Scientist: The target is the phenazine biosynthesis protein PhzF from Actinomycetes.

Target sequence: MRRSLRFSQVDVFAPHAWMGNPVAVVHDADELDDVTLAALARWTNLSETTFLLRPTTEEADYRLRIFTPAGELPFAGHPTLGSAHAWLAAGGTVKGDSIVQECGIGLVPVKPACYSPQ

Starting minibinder: ERILEIEIDDDDDDEDGYLRIRLIMSRDDPLPLRNRVVIDAEGRRYAVRGPEVERDGDRVIVTFRLSLRPVPQ

Colleague: All structures and outcomes here come from computational predictions, not from measurements.

Scientist: Could I8→A with V38→L give the binder a tighter hold on the target?

Colleague: No, a looser hold is predicted, so the starting design remains the incumbent, the best so far. Binder I8 rests against target L32 and pairs its backbone with target R3; alanine only grazes target M1. Binder L38 still meets target R42, so position 8 seems the likelier cause.

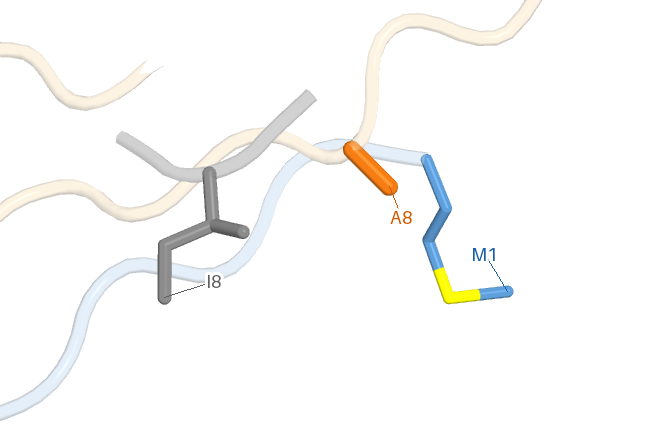
I8→A near target M1, with the old binder overlaid on the new pose, the old side chain gray, the new orange and target residues blue. Throughout, dashed lines are the polar contacts of just the one model drawn; a bond that most other predictions lack is treated as absent in the text.

Scientist: With R2→S and L23→T, is binding tightened or loosened?

Colleague: Seemingly neither, in the prediction. Binder position 2 bonds to target Q9 through its backbone, which serine preserves. Binder T23 gives up target W43, perhaps offset by new hydrogen bonds from binder R36 to the target backbone.

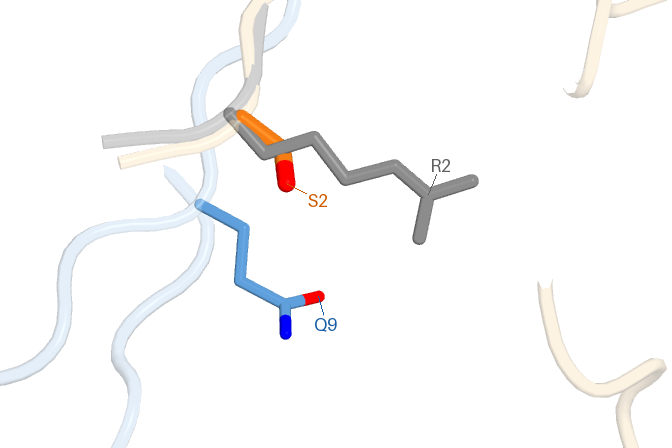
R2→S beside target Q9.

Scientist: Does the I6→M, I8→K variant still hold on as well?

Colleague: Yes, about as well in the model, though the pose shifts. Binder position 6 switches backbone partners from target L5 to R3, and methionine reaches target L32 and L40. Binder K8 trades its old contacts for a salt bridge with target D33.

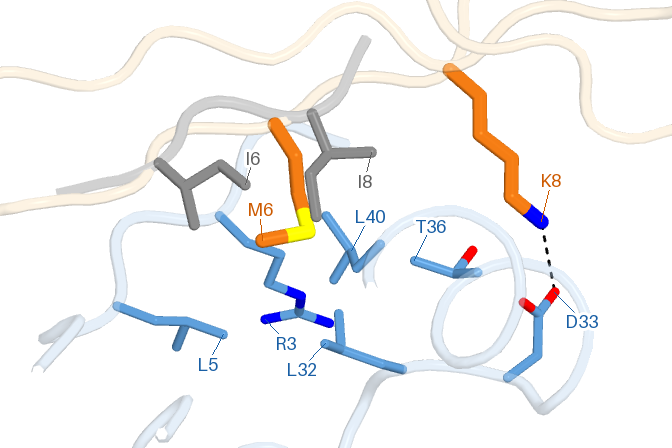
I6→M and I8→K near target R3, L5, L32, D33 and L40, with the old binder overlaid on the new pose.

Scientist: Could E1→M with V48→T tighten the hold?

Colleague: No, the predicted hold stays similar. Methionine loses glutamate's hydrogen bond to target S8 but reaches target A86 and A89. Threonine hardly meets target W43, which valine sits against, so the effects may cancel.

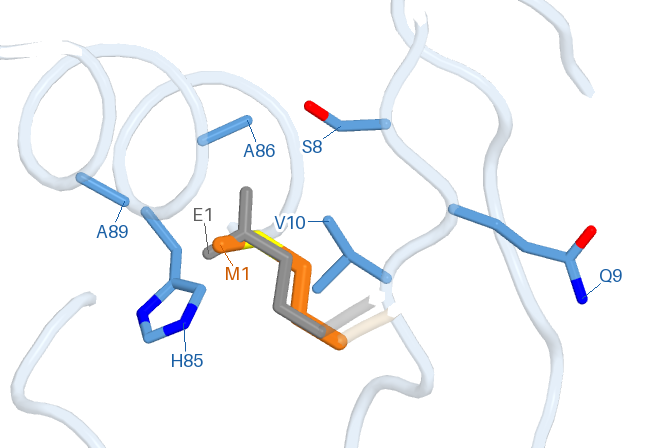
E1→M among target S8, V10, H85, A86 and A89.

Scientist: With I6→K and F64→S, is binding tightened or loosened?

Colleague: Loosened, by the look of the prediction. Two nonpolar side chains against target W43 become polar and largely leave it, probably a poor trade beside an aromatic ring. The pose shifts, and the binder's first strand changes backbone partners.

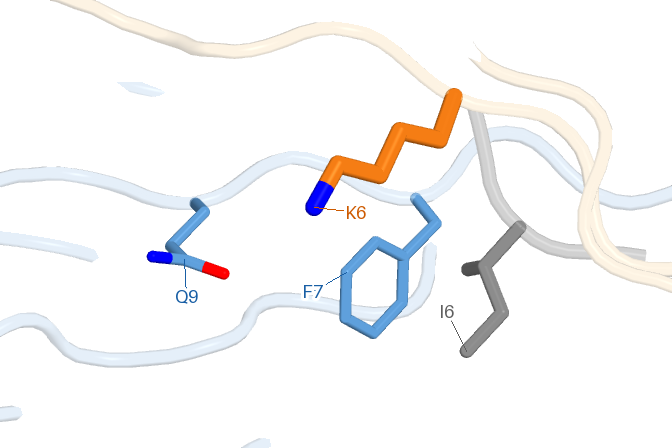
I6→K near target F7 and Q9, with the old binder overlaid on the new pose.

Scientist: Does the E1→M, L4→A variant hold on as well as before?

Colleague: Yes, even better in the prediction, and it becomes the incumbent. Binder M1 lies across target S8, V10, H85, A86 and A89, a partly nonpolar patch that plausibly suits methionine better than glutamate. Binder A4 loses side-chain contact with target F7 but keeps the backbone bond. Neither mutation is tested alone.

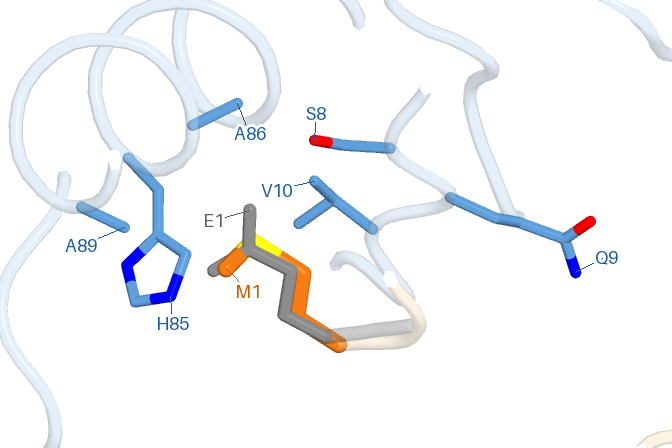
E1→M beside target V10, H85, A86 and A89.

Scientist: Could A4→W with E5→D tighten the new incumbent's hold?

Colleague: No, the computed hold stays similar. In the binder's first strand, tryptophan adds contact with target F7 and Q9, while the shorter aspartate loses the hydrogen bond to target S4. Gain and loss may balance.

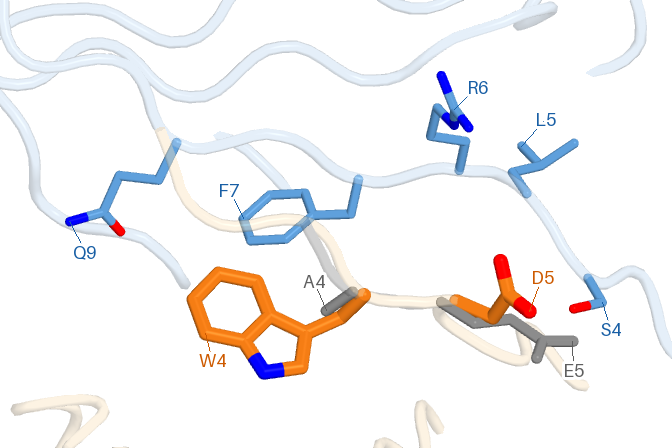
A4→W and E5→D along target S4, F7 and Q9.

Scientist: With L66→Y and L68→F, is binding tightened or loosened?

Colleague: Greatly loosened, the prediction says. Binder L66 nestles against A39, L40 and W43 on a target helix. Tyrosine hydrogen-bonds to target R42 but leaves L40 and W43, suggesting it fits that nonpolar surface poorly. Binder F68 keeps the contact with target V35.

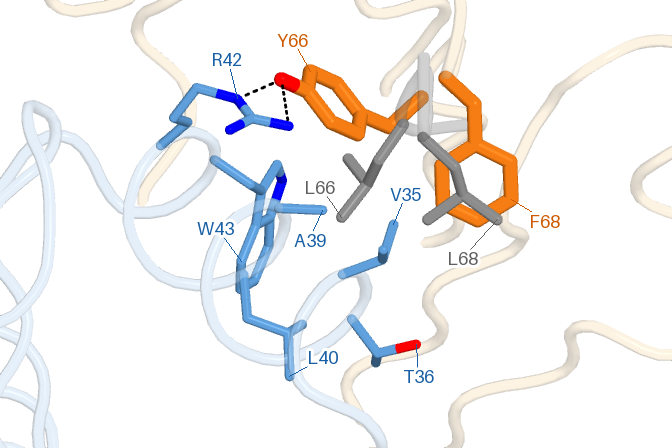
L66→Y and L68→F near target V35, A39, L40, R42 and W43.

Scientist: Does the D40→M, F64→L variant still hold on as well?

Colleague: Yes, about as well in the model. Binder L64 still meets target W43, so an aromatic ring seems unnecessary there. Binder D40 only brushes target A70, and methionine makes no lasting contact.

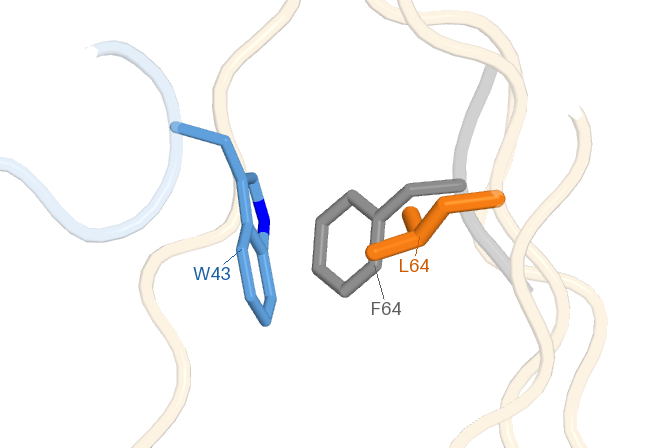
F64→L beside target W43.

Scientist: Could E5→Y with F64→V give a tighter hold?

Colleague: No, a looser one is predicted. Tyrosine leans on target R6 and forfeits the hydrogen bond to target S4. Valine still touches target W43, but binder I21 no longer does. Either loss could matter.

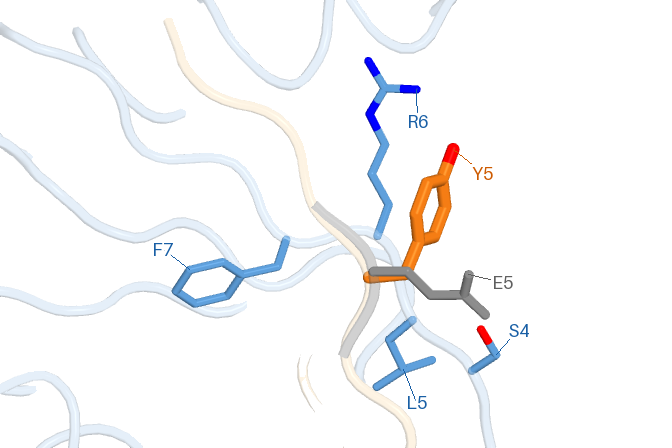
E5→Y near target S4 and R6.

Scientist: With M1→T and I21→Y, is binding tightened or loosened?

Colleague: Greatly loosened, by the look of the prediction. No reliable pose emerges, so contacts cannot explain it. Threonine may be too short for the patch around target H85, and tyrosine too bulky where binder I21 meets target L40 and W43.

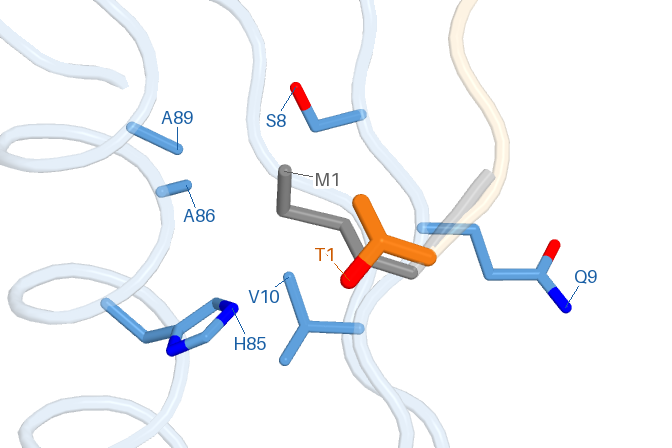
M1→T with target V10, H85, A86 and A89.

Scientist: Does the I6→H, L19→A variant hold on as well as the incumbent?

Colleague: No, it is predicted to hold far less well, and its placement is uncertain. In the incumbent, binder I6 sits against target L5, F7 and W43, and binder L19 against target T36. Polar histidine and small alanine may be poor substitutes.

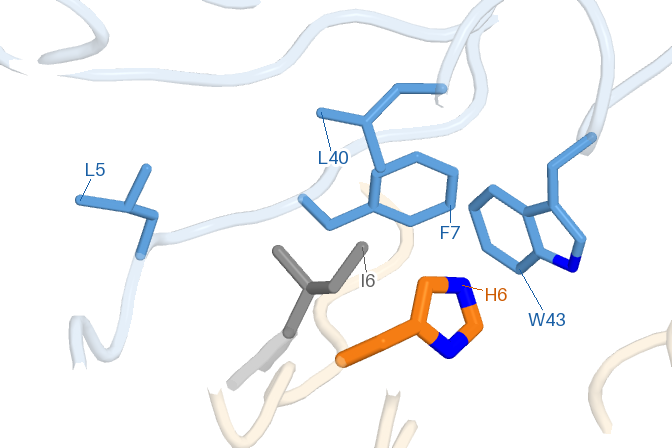
I6→H near target L5, F7, L40 and W43, with the variant overlaid on the incumbent's pose.

Scientist: Could I6→H with Y46→H tighten the hold?

Colleague: No, a far looser hold is predicted, again without a dependable pose. Binder Y46 ordinarily lies against target R42. Both trials share I6→H, which casts suspicion on it without isolating it.

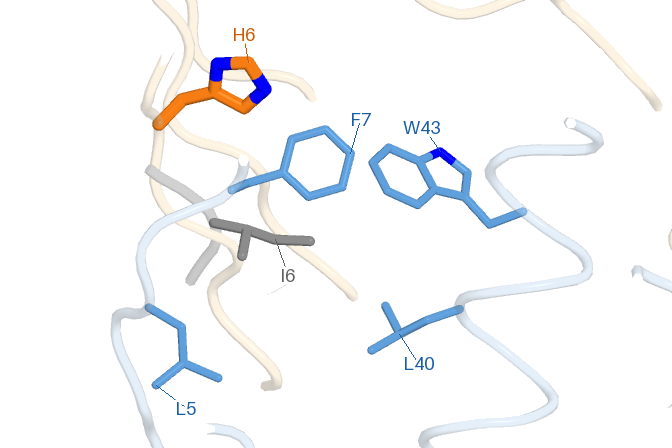
I6→H near target L5, F7, L40 and W43, with this variant overlaid on the incumbent's pose.

Scientist: With I3→W and L19→N, is binding tightened or loosened?

Colleague: Greatly loosened, in the model. Tryptophan keeps target R6 and adds S8, H27, A89 and A90, while asparagine replaces leucine's nonpolar contact with a hydrogen bond to target T36. These contacts don't readily explain so large a drop.

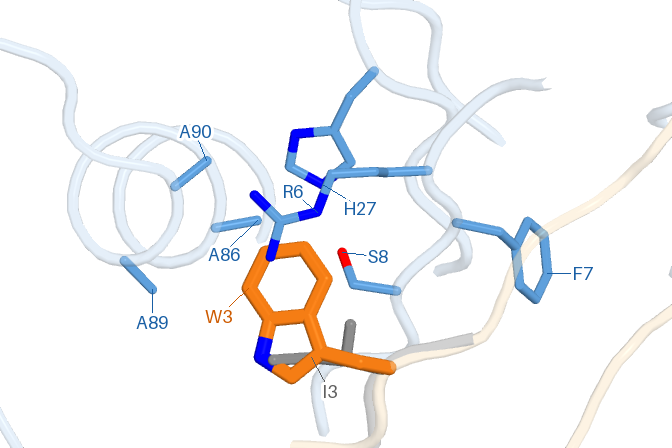
I3→W among target R6, S8, H27, A89 and A90.

Scientist: Does the I6→V, L68→R variant still hold on as well?

Colleague: No, less well, by the prediction. Valine keeps target L5 and F7 but misses W43, perhaps because it is shorter. Binder R68 still meets target V35, though it brings a charge beside that nonpolar residue.

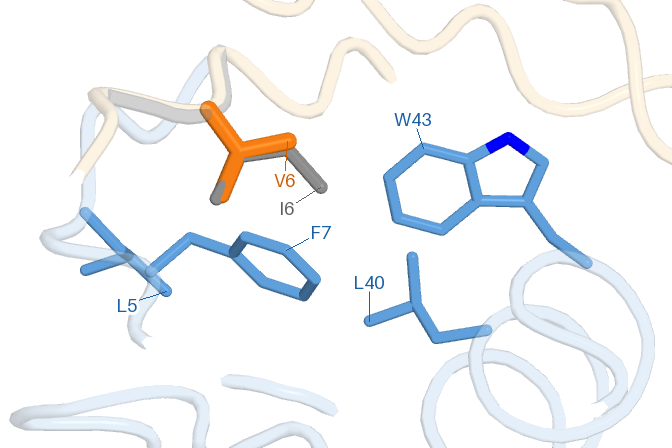
I6→V near target L5, F7 and W43.

Scientist: Could E5→K with F64→I give a tighter hold?

Colleague: No, a far looser one is expected. Lysine loses the hydrogen bond to target S4, and its charge may be unwelcome along an arginine-rich target strand. Isoleucine still meets target W43, but binder M1 slips off target V10, A86 and A89.

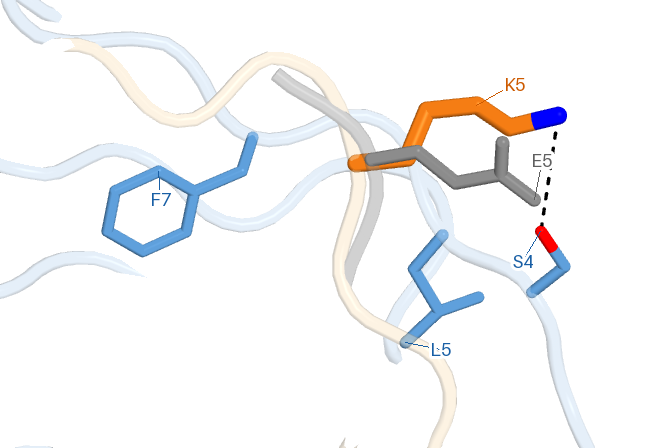
E5→K near target S4, L5 and F7.

Scientist: With M1→E and I21→V, is binding tightened or loosened?

Colleague: Loosened, in the prediction. Glutamate regains its hydrogen bond to target S8 but gives up A86 and A89, and valine keeps target W43 but loses L40. Both shed nonpolar contact, a plausible cause.

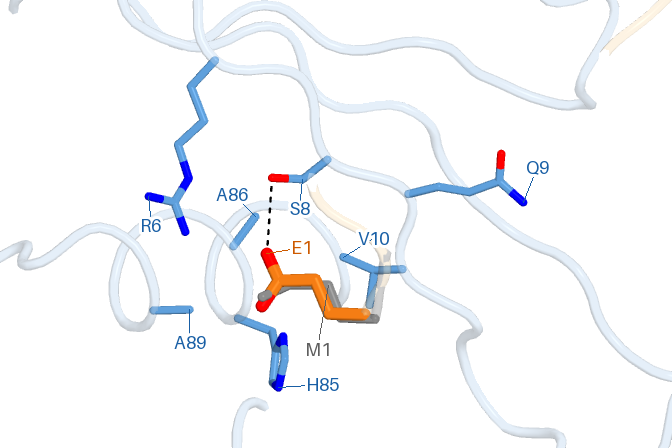
M1→E among target S8, V10, H85, A86 and A89.

Scientist: Does the I6→L, R36→Q variant hold on as well as before?

Colleague: Yes, even better in the prediction, so it becomes the incumbent. Leucine keeps the backbone bond to target L5 and contact with F7 and W43, exchanging L5's side chain for V26 and L40. Its shape may fill that nonpolar pocket better. Glutamine, in a binder loop, drops arginine's bonds to the backbone of target R42 and W43. The two effects aren't separated.

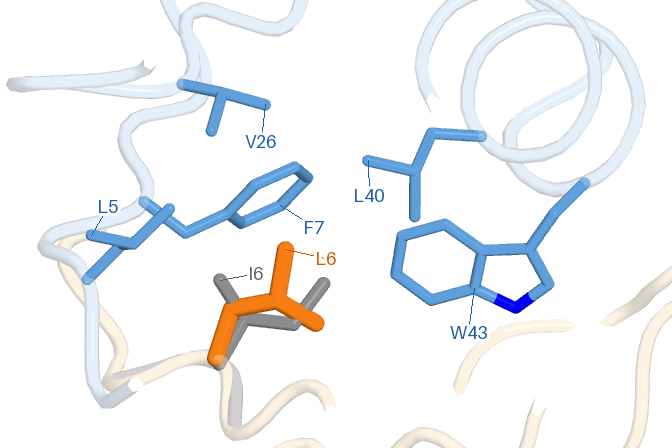
I6→L among target L5, F7, V26, L40 and W43.

Scientist: Which design comes out best overall?

Colleague: That one, carrying E1→M, L4→A, I6→L and R36→Q. It is predicted to bind better than the start, with a confidently modelled interface.

Final sequence: MRIAELEIDDDDDDEDGYLRIRLIMSRDDPLPLRNQVVIDAEGRRYAVRGPEVERDGDRVIVTFRLSLRPVPQ

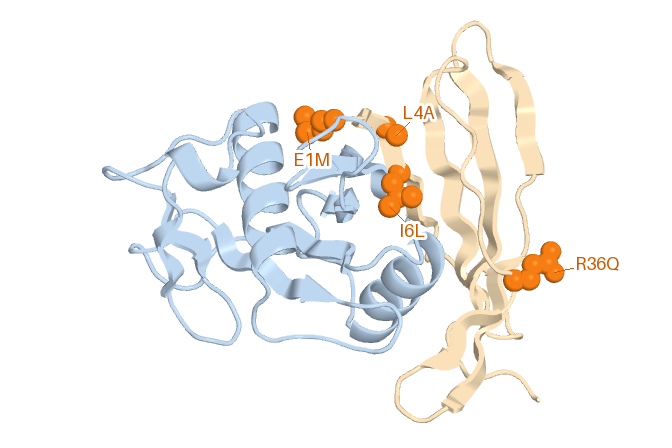
The final complex, with the target pale blue, the binder pale orange and side chains that differ from the start as orange spheres.

Scientist: So what does this target want from a binder?

Colleague: The predictions favor a binder strand whose positions 2, 4, 6 and 8 pair backbones with target Q9, F7, L5 and R3. Side chains at 2 and 4 seem fairly free to vary. The favored binder has methionine at 1 for the patch around target A86, and glutamate at 5 to bond with target S4. It surrounds target L40 and W43 with nonpolar side chains: leucine at 6 and 66, isoleucine at 21, and phenylalanine or leucine at 64.

Because the mutations come in pairs, what to avoid is an inference. The predictions lean against histidine, lysine or valine at binder position 6, alanine at 8, tyrosine at 21 or 66, lysine or tyrosine at 5, and small or polar replacements for leucine at 19.